# Reading a minibinder's interface with a Rap1a domain protein, one edit at a time

The target is a Rap1a immunity protein domain-containing protein from Pseudomonadota.

Target sequence: MLLIISLLGFSIASHAGWTTSKIDKILFYESGNLIYIYPVGGVNNPPSCHGTNGDYISYRMSRPMAKEYLSALMAAMFAKKTVTFRTEGDCIDQSVSDTLKYFTVNAE

Starting minibinder, 86 residues: MKRLSKKQVMEIVDIALDNGLNALVNFDGELDRVDIFVSNDPDEEKAKDWVLLSVTPEKVSIELSKSKKAKKVAKEVKEVIKDVLQ

Folding the sequences together gives this model.
Amino acid sequence: MLLIISLLGFSIASHAGWTTSKIDKILFYESGNLIYIYPVGGVNNPPSCHGTNGDYISYRMSRPMAKEYLSALMAAMFAKKTVTFRTEGDCIDQSVSDTLKYFTVNAE
Amino acid sequence: MKRLSKKQVMEIVDIALDNGLNALVNFDGELDRVDIFVSNDPDEEKAKDWVLLSVTPEKVSIELSKSKKAKKVAKEVKEVIKDVLQ
């Protein structure tokens, strides 16, 4: 008797994520050493590891260029600019949120 | 007109982090309002040490919990923003 386990149509689409929005709020989460960026309307197409903890993109405060990123993101939030966030499509810095790869501050 | 600079916002964030607290920075573009919630828990219903700074063009308000840490943080925040408290 053979037990056949079929993996039906499994495609691993390891796509870096895109979210384009204004920034709603930024959390400096001290005990986690994390920055949470909350895009208006949530994270587009989040990876399966992306939890129900809130709808944000994260990165470690200790990350190279963390302060430079934060300076640009704060400026974008205050200026009401749309930001295009590119994410890893994987929960690297925090196990329950997509990780920031880079971003573009759009003129509008 | 009352408005925080980005430098003042980041100084307040630094105050929070130096005191082992979180900082949640929220900007409401419709009201031109900045809220900074400094706390031991970003969920305001669970927070026990907290300071809430709210700034609009017309008004500055500071609310805080009754803890020693909140009073210390609020004093430091007031020093950073003394130019808009006038």

The site has two adjoining parts. One is a target strand running from D24 to Y29, whose edge offers backbone hydrogen bonds. The other is a largely hydrophobic helical surface that includes target M74, A75, M77 and F78, with K80 in the loop beyond. In the starting design, the binder's first strand pairs with the target strand, while its first helix lies against target F28, M74 and F78.

All structures and changes in binding described here are computed predictions, not measurements. Each mutant is compared with the parent sequence, meaning the best design up to that point. Edits always refer to binder residues.

## 1. A23L

A23, in the binder's first strand, forms a backbone hydrogen bond with target F28 and rests against the same residue. The edit replaces its methyl group with the larger, branched side chain of leucine.

This is predicted to diminish binding, so the parent sequence stays. The mutant cannot be placed reliably on the target, which leaves no new contacts to interpret. A plausible inference is that alanine fits a space too tight for leucine.

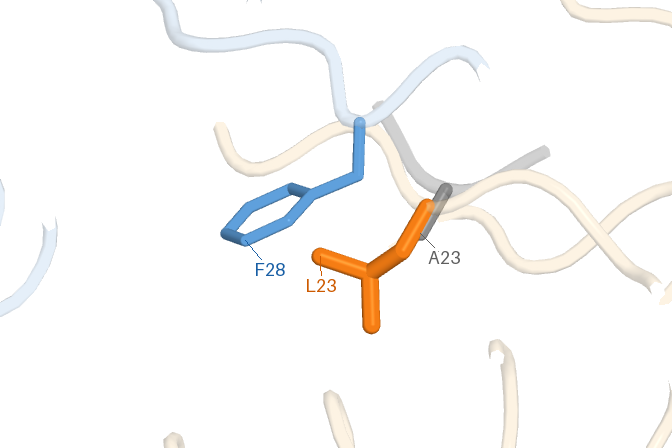
The A23L edit beside target F28, with the old side chain in gray, the new one in orange and the target in blue. In every panel, a dashed line is a polar contact in that particular model; a bond that most other predictions lack is treated as absent in the text.

## 2. M10E

M10, on the first helix, lies against target F28 and M74. Glutamate puts a negative charge in place of its flexible, nonpolar side chain.

Predicted binding is about the same, and the edit is not kept. E10 only grazes target S71 and M74. Elsewhere, binder K6 trades its contact with target F78 for a hydrogen bond to S71, and binder V25 reaches target M77. These adjustments may offset the lost packing, or methionine may contribute little to begin with.

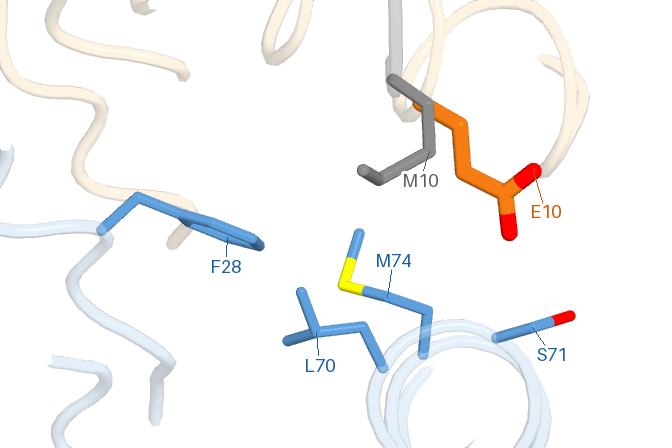
M10E with target F28, L70, S71 and M74.

## 3. V9W

V9, also on the first helix, touches target M74 and F78. Tryptophan is a much bulkier hydrophobic residue.

The edit leaves predicted binding essentially unchanged, and valine stays. W9 touches only target F78, while binder V25 picks up target M74 and M77 and binder K6 hydrogen-bonds to target S71. Binder K6 and F27 both lose target F78, and binder M10 loses target F28. The large ring seems to redistribute the packing without improving it.

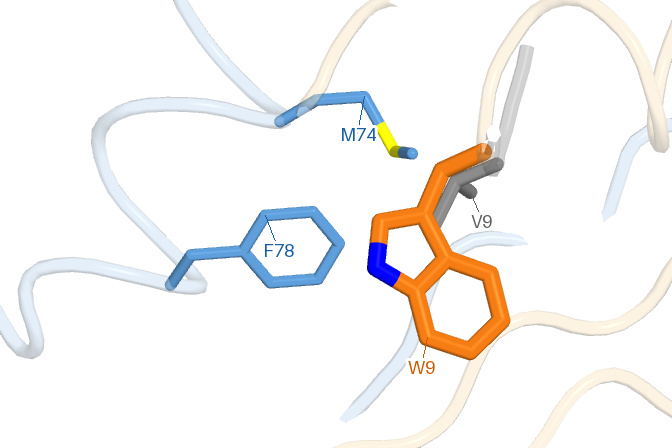
V9W with target M74 and F78.

## 4. G20I

G20 sits in the loop between the first helix and first strand, where it just brushes target E30. Isoleucine adds a branched side chain where there was none.

The mutant is predicted to diminish binding sharply and is set aside. No dependable bound arrangement emerges, and glycine's faint contact does not explain so large a loss. Glycine can adopt backbone angles that isoleucine strongly disfavors, so the loop may need it to position the helix and strand together.

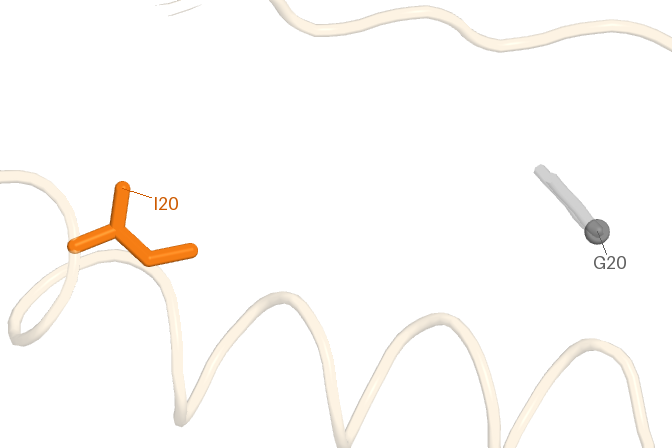
G20I, with the old binder laid onto the new pose and no target residue close enough to draw.

## 5. L24M

L24, in the first strand, lies against target K25 and L27. Methionine is similar in size but unbranched.

No real change in binding is predicted, and leucine is retained. M24 touches the same target residues, which suggests that either nonpolar chain can cover this face of the target strand.

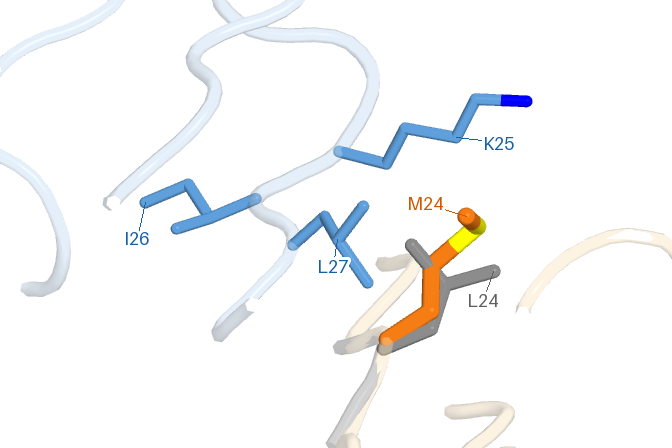
L24M with target K25, I26 and L27.

## 6. L17F

L17, late in the first helix, contacts target E30 and M61. The edit introduces an aromatic ring.

Modelled binding holds level, so the parent sequence is unchanged. F17 keeps target E30 and reaches F28 but gives up M61. Exchanging one hydrophobic partner for another probably brings little net benefit.

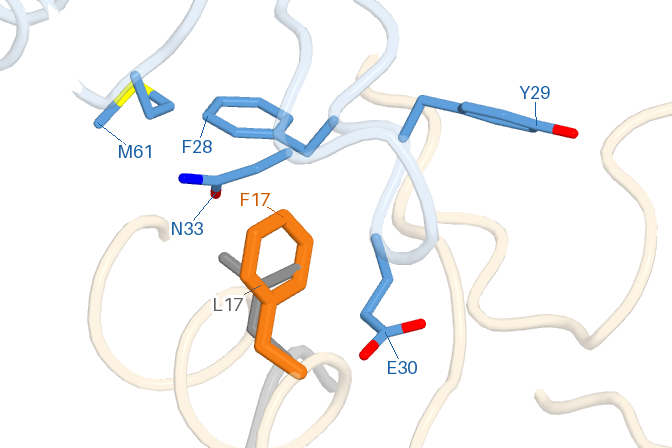
L17F with target F28, Y29, E30, N33 and M61.

## 7. E58D

E58 is a loop residue with no persistent target contact. Aspartate keeps its charge and shortens it by one carbon.

The predicted effect is neutral, and the edit is dropped. D58 also makes no lasting contact, as one would expect of a conservative change outside the interface.

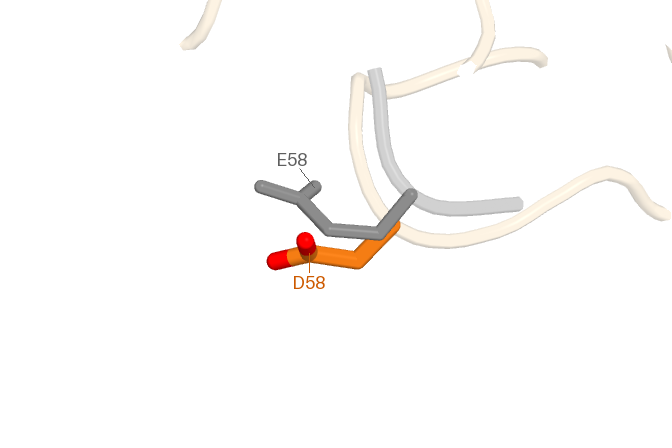
E58D, with no target residue near enough to draw.

## 8. V25W

V25, in the first strand, makes a backbone hydrogen bond with target I26 and touches target F28. Tryptophan replaces its compact side chain with a double ring.

The edit is predicted to diminish binding, and valine remains. The model gives no trustworthy placement for this mutant. The likely difficulty is bulk, since a strand held close by backbone bonds has little freedom to make room for a large side chain.

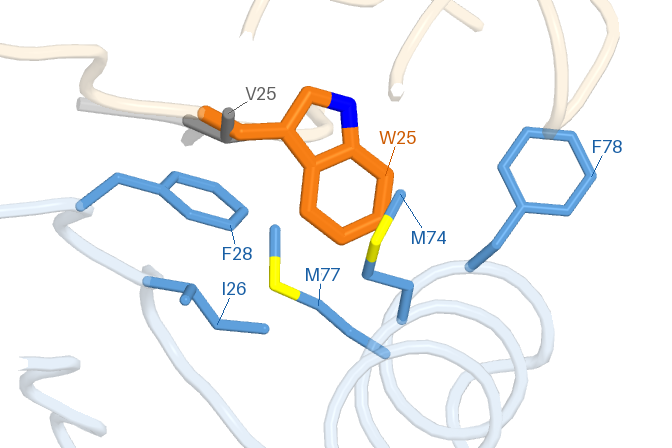
V25W with target I26, F28, M74, M77 and F78.

## 9. K6I

K6, near the start of the first helix, leans on target F78. Isoleucine removes its positive charge and offers a shorter, branched hydrocarbon.

This edit is predicted to boost binding, and the mutant becomes the parent sequence. I6 settles against target M74 and A75. That patch is nonpolar, so isoleucine probably covers it without the cost of drawing a charged group away from water.

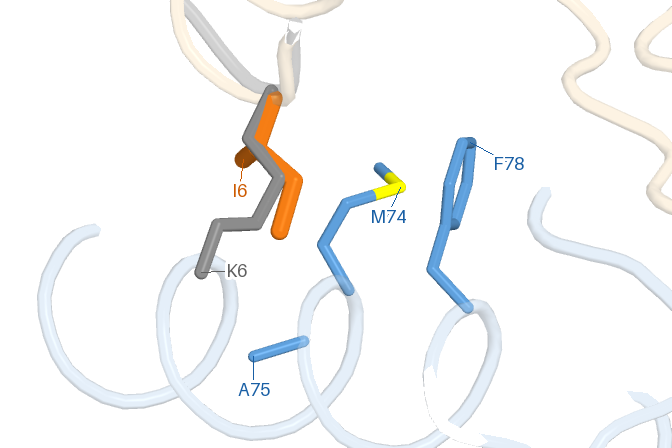
K6I with target M74, A75 and F78.

## 10. N26S

N26, in the first strand, rests against target K25. Serine is also polar, but smaller.

A large boost in binding is predicted, and N26S joins K6I in the parent sequence. S26 itself only skims target D24 and K25. Its neighbor, binder F27, gains a backbone hydrogen bond with target D24, while binder V25 loses its contact with target F28. The smaller residue may let the strands pair over a longer stretch, so the benefit appears to come through the neighboring backbone.

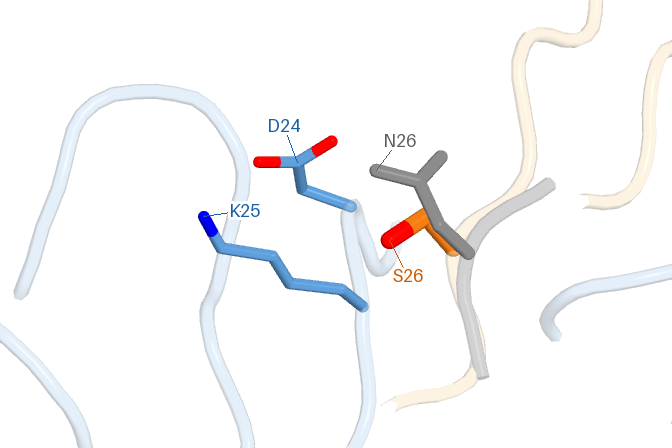
N26S with target D24 and K25.

## 11. F27Y

F27, in the first strand, now bonds to the backbone of target D24 and packs against target M77, F78 and K80. Tyrosine adds a hydroxyl to the ring.

Binding is predicted to stay about level, and phenylalanine is kept. Y27 preserves the packing but lacks the bond to target D24. Binder D32 also loses a salt bridge to target K80, while binder V25 regains target F28. The contacts do not fully explain why these polar losses cost so little, which cautions against crediting the D24 bond alone for the effect of N26S.

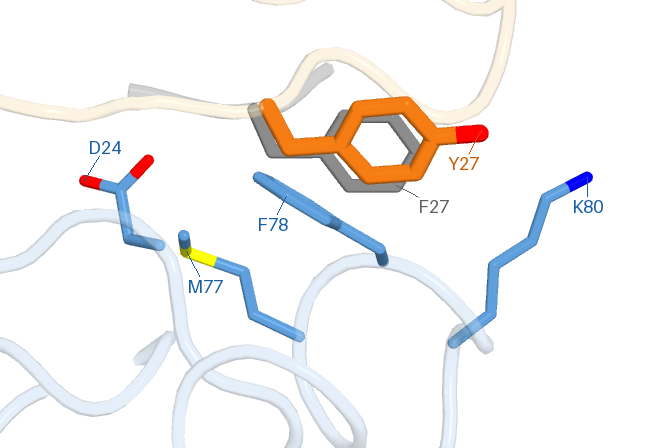
F27Y with target D24, M77, F78 and K80.

## 12. K46L

K46 lies in a loop and has no regular contact with the target. Leucine makes the position hydrophobic.

Predicted binding hardly moves, and lysine stays. L46 finds no steady partner either. In contrast to position 6, there seems to be no nonpolar target surface here to cover.

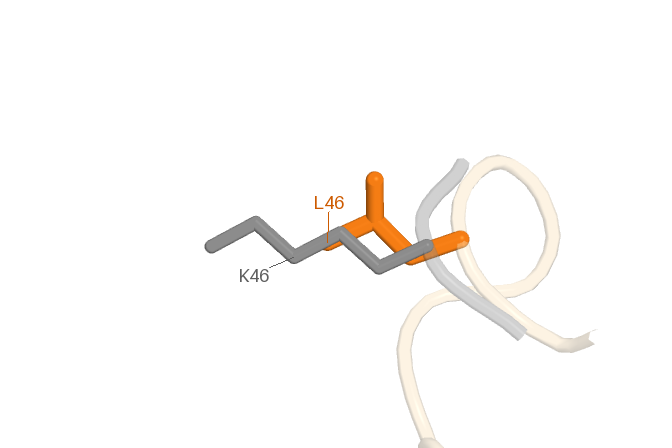
K46L, with no target residue within drawing distance.

## 13. N22D

N22, early in the first strand, touches target Y29 and hydrogen-bonds to the backbone of target E30. Aspartate has nearly the same shape but carries a negative charge.

The mutant is predicted to bind much like the parent sequence and is not carried forward. D22 keeps both interactions. Both side chains can accept a hydrogen bond, which may be the main requirement here.

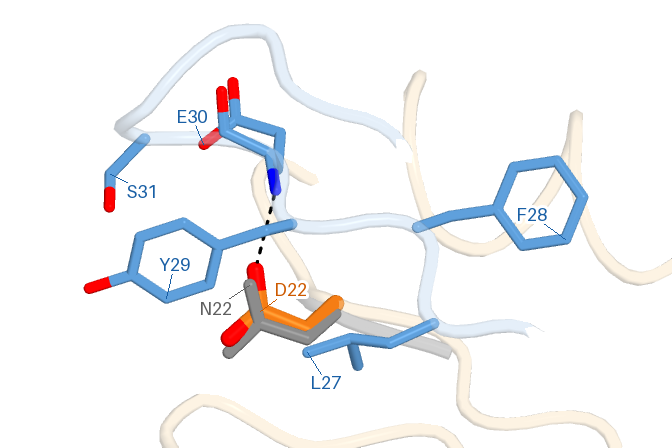
N22D with target L27, F28, Y29, E30 and S31.

## 14. V13A

V13, in the middle of the first helix, contacts target F28. Alanine trims it to a single methyl group.

The edit is predicted to boost binding and enters the parent sequence alongside K6I and N26S. A13 still touches target F28. Binder L17 now reaches that ring too, and binder M10 shifts from it to target L70. The smaller residue may let the helix seat more comfortably, and alanine's greater preference for helices could also help.

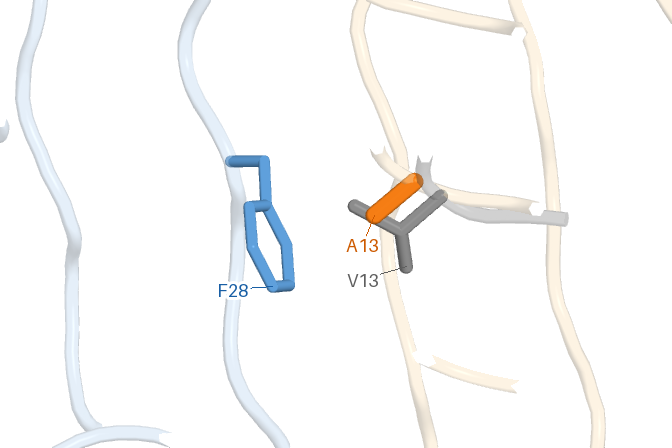
V13A with target F28.

## 15. D18K

D18, on the first helix, makes no sustained contact with the target. Lysine reverses its charge.

The reversal has no appreciable effect on predicted binding, so aspartate remains. K18 likewise has no steady target partner, suggesting that charge at this position matters little to the interface.

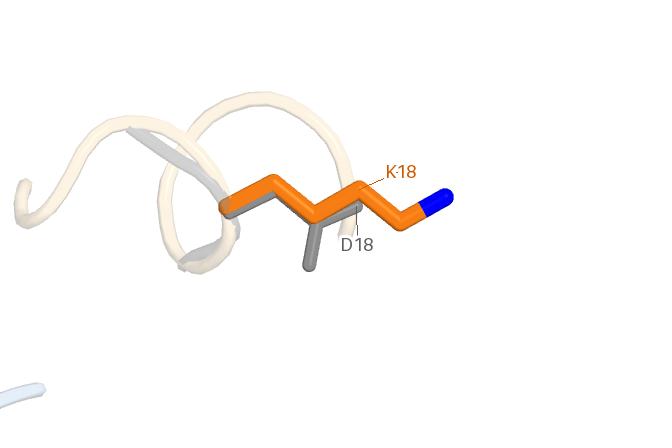
D18K, with no target residue close enough to show.

## 16. I6Q

In the current parent sequence, I6 on the first helix touches target M74, A75 and F78. Glutamine replaces it with a chain ending in a polar amide.

The substitution is predicted to diminish binding, and isoleucine stays. Q6 keeps target M74 and A75 but loses F78. Binder V25 also loses target F78, while binder M10 regains target F28. Both charged lysine and neutral glutamine fare worse than isoleucine, so the patch probably favors a hydrophobic side chain, beyond the mere absence of charge.

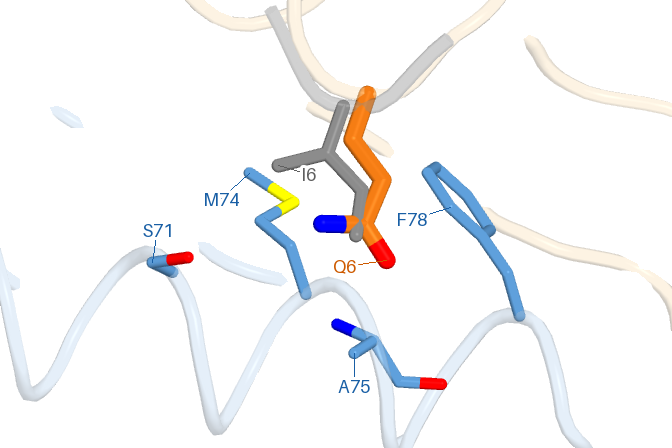
I6Q with target S71, M74, A75 and F78.

## 17. V25F

V25, in the first strand, still bonds to the backbone of target I26 and now packs against target M74 and F78. Phenylalanine puts an aromatic ring in its place.

This is predicted to diminish binding greatly, and the parent sequence stands. F25 retains the backbone bond and target M74 but trades target F78 for F28. That swap alone hardly explains the size of the loss. Together with V25W, it suggests that large aromatic residues crowd the space between the target's strand and helix.

The best design overall carries K6I, V13A and N26S, and is predicted to bind far better than the start, with a confidently modelled interface.

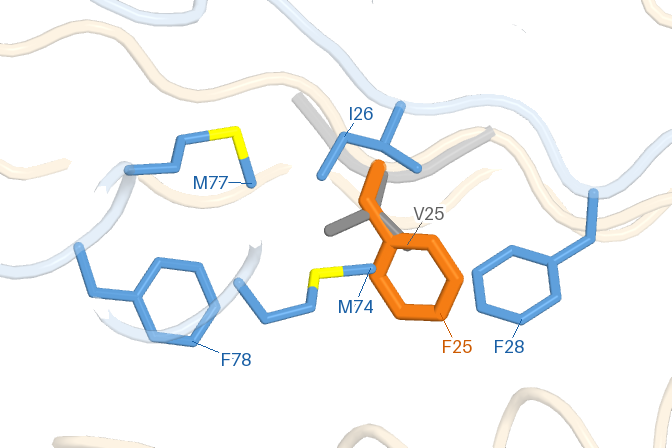
V25F with target I26, F28, M74, M77 and F78.

## The final design and what this target wants

Final sequence: MKRLSIKQVMEIADIALDNGLNALVSFDGELDRVDIFVSNDPDEEKAKDWVLLSVTPEKVSIELSKSKKAKKVAKEVKEVIKDVLQ

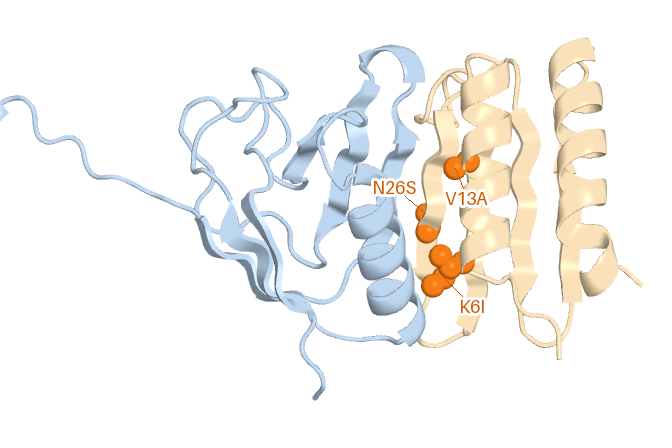
The whole final complex, with the target in pale blue, the binder in pale orange and the side chains that differ from the start as orange spheres.

The predictions favor a binder strand that pairs along the target's strand edge, with binder A23, V25 and F27 making backbone hydrogen bonds to target F28, I26 and D24, respectively. Compact side chains suit this strand: alanine at 23, valine at 25 and serine at 26. Position 22 accepts asparagine or aspartate for its bond to the backbone of target E30, and position 24 accepts leucine or methionine. At 27, either phenylalanine or tyrosine covers target M77, F78 and K80.

On the binder's helix, the predictions favor hydrophobic isoleucine at 6, against target M74, A75 and F78, and a small alanine at 13, against target F28. Positions 9, 10 and 17 add packing but tolerate the replacements tried. Polar contacts complete the modelled interface: binder D14 forms a salt bridge with target K67, while binder D32 and the backbone of G29 engage target K80. No edit tests these directly.

The changes to avoid, according to the predictions, are added bulk at binder positions 23 and 25, a polar or charged residue at 6, and a large branched residue in place of G20. Edits at 18, 46 and 58, which lack steady target contacts, bring no predicted gain.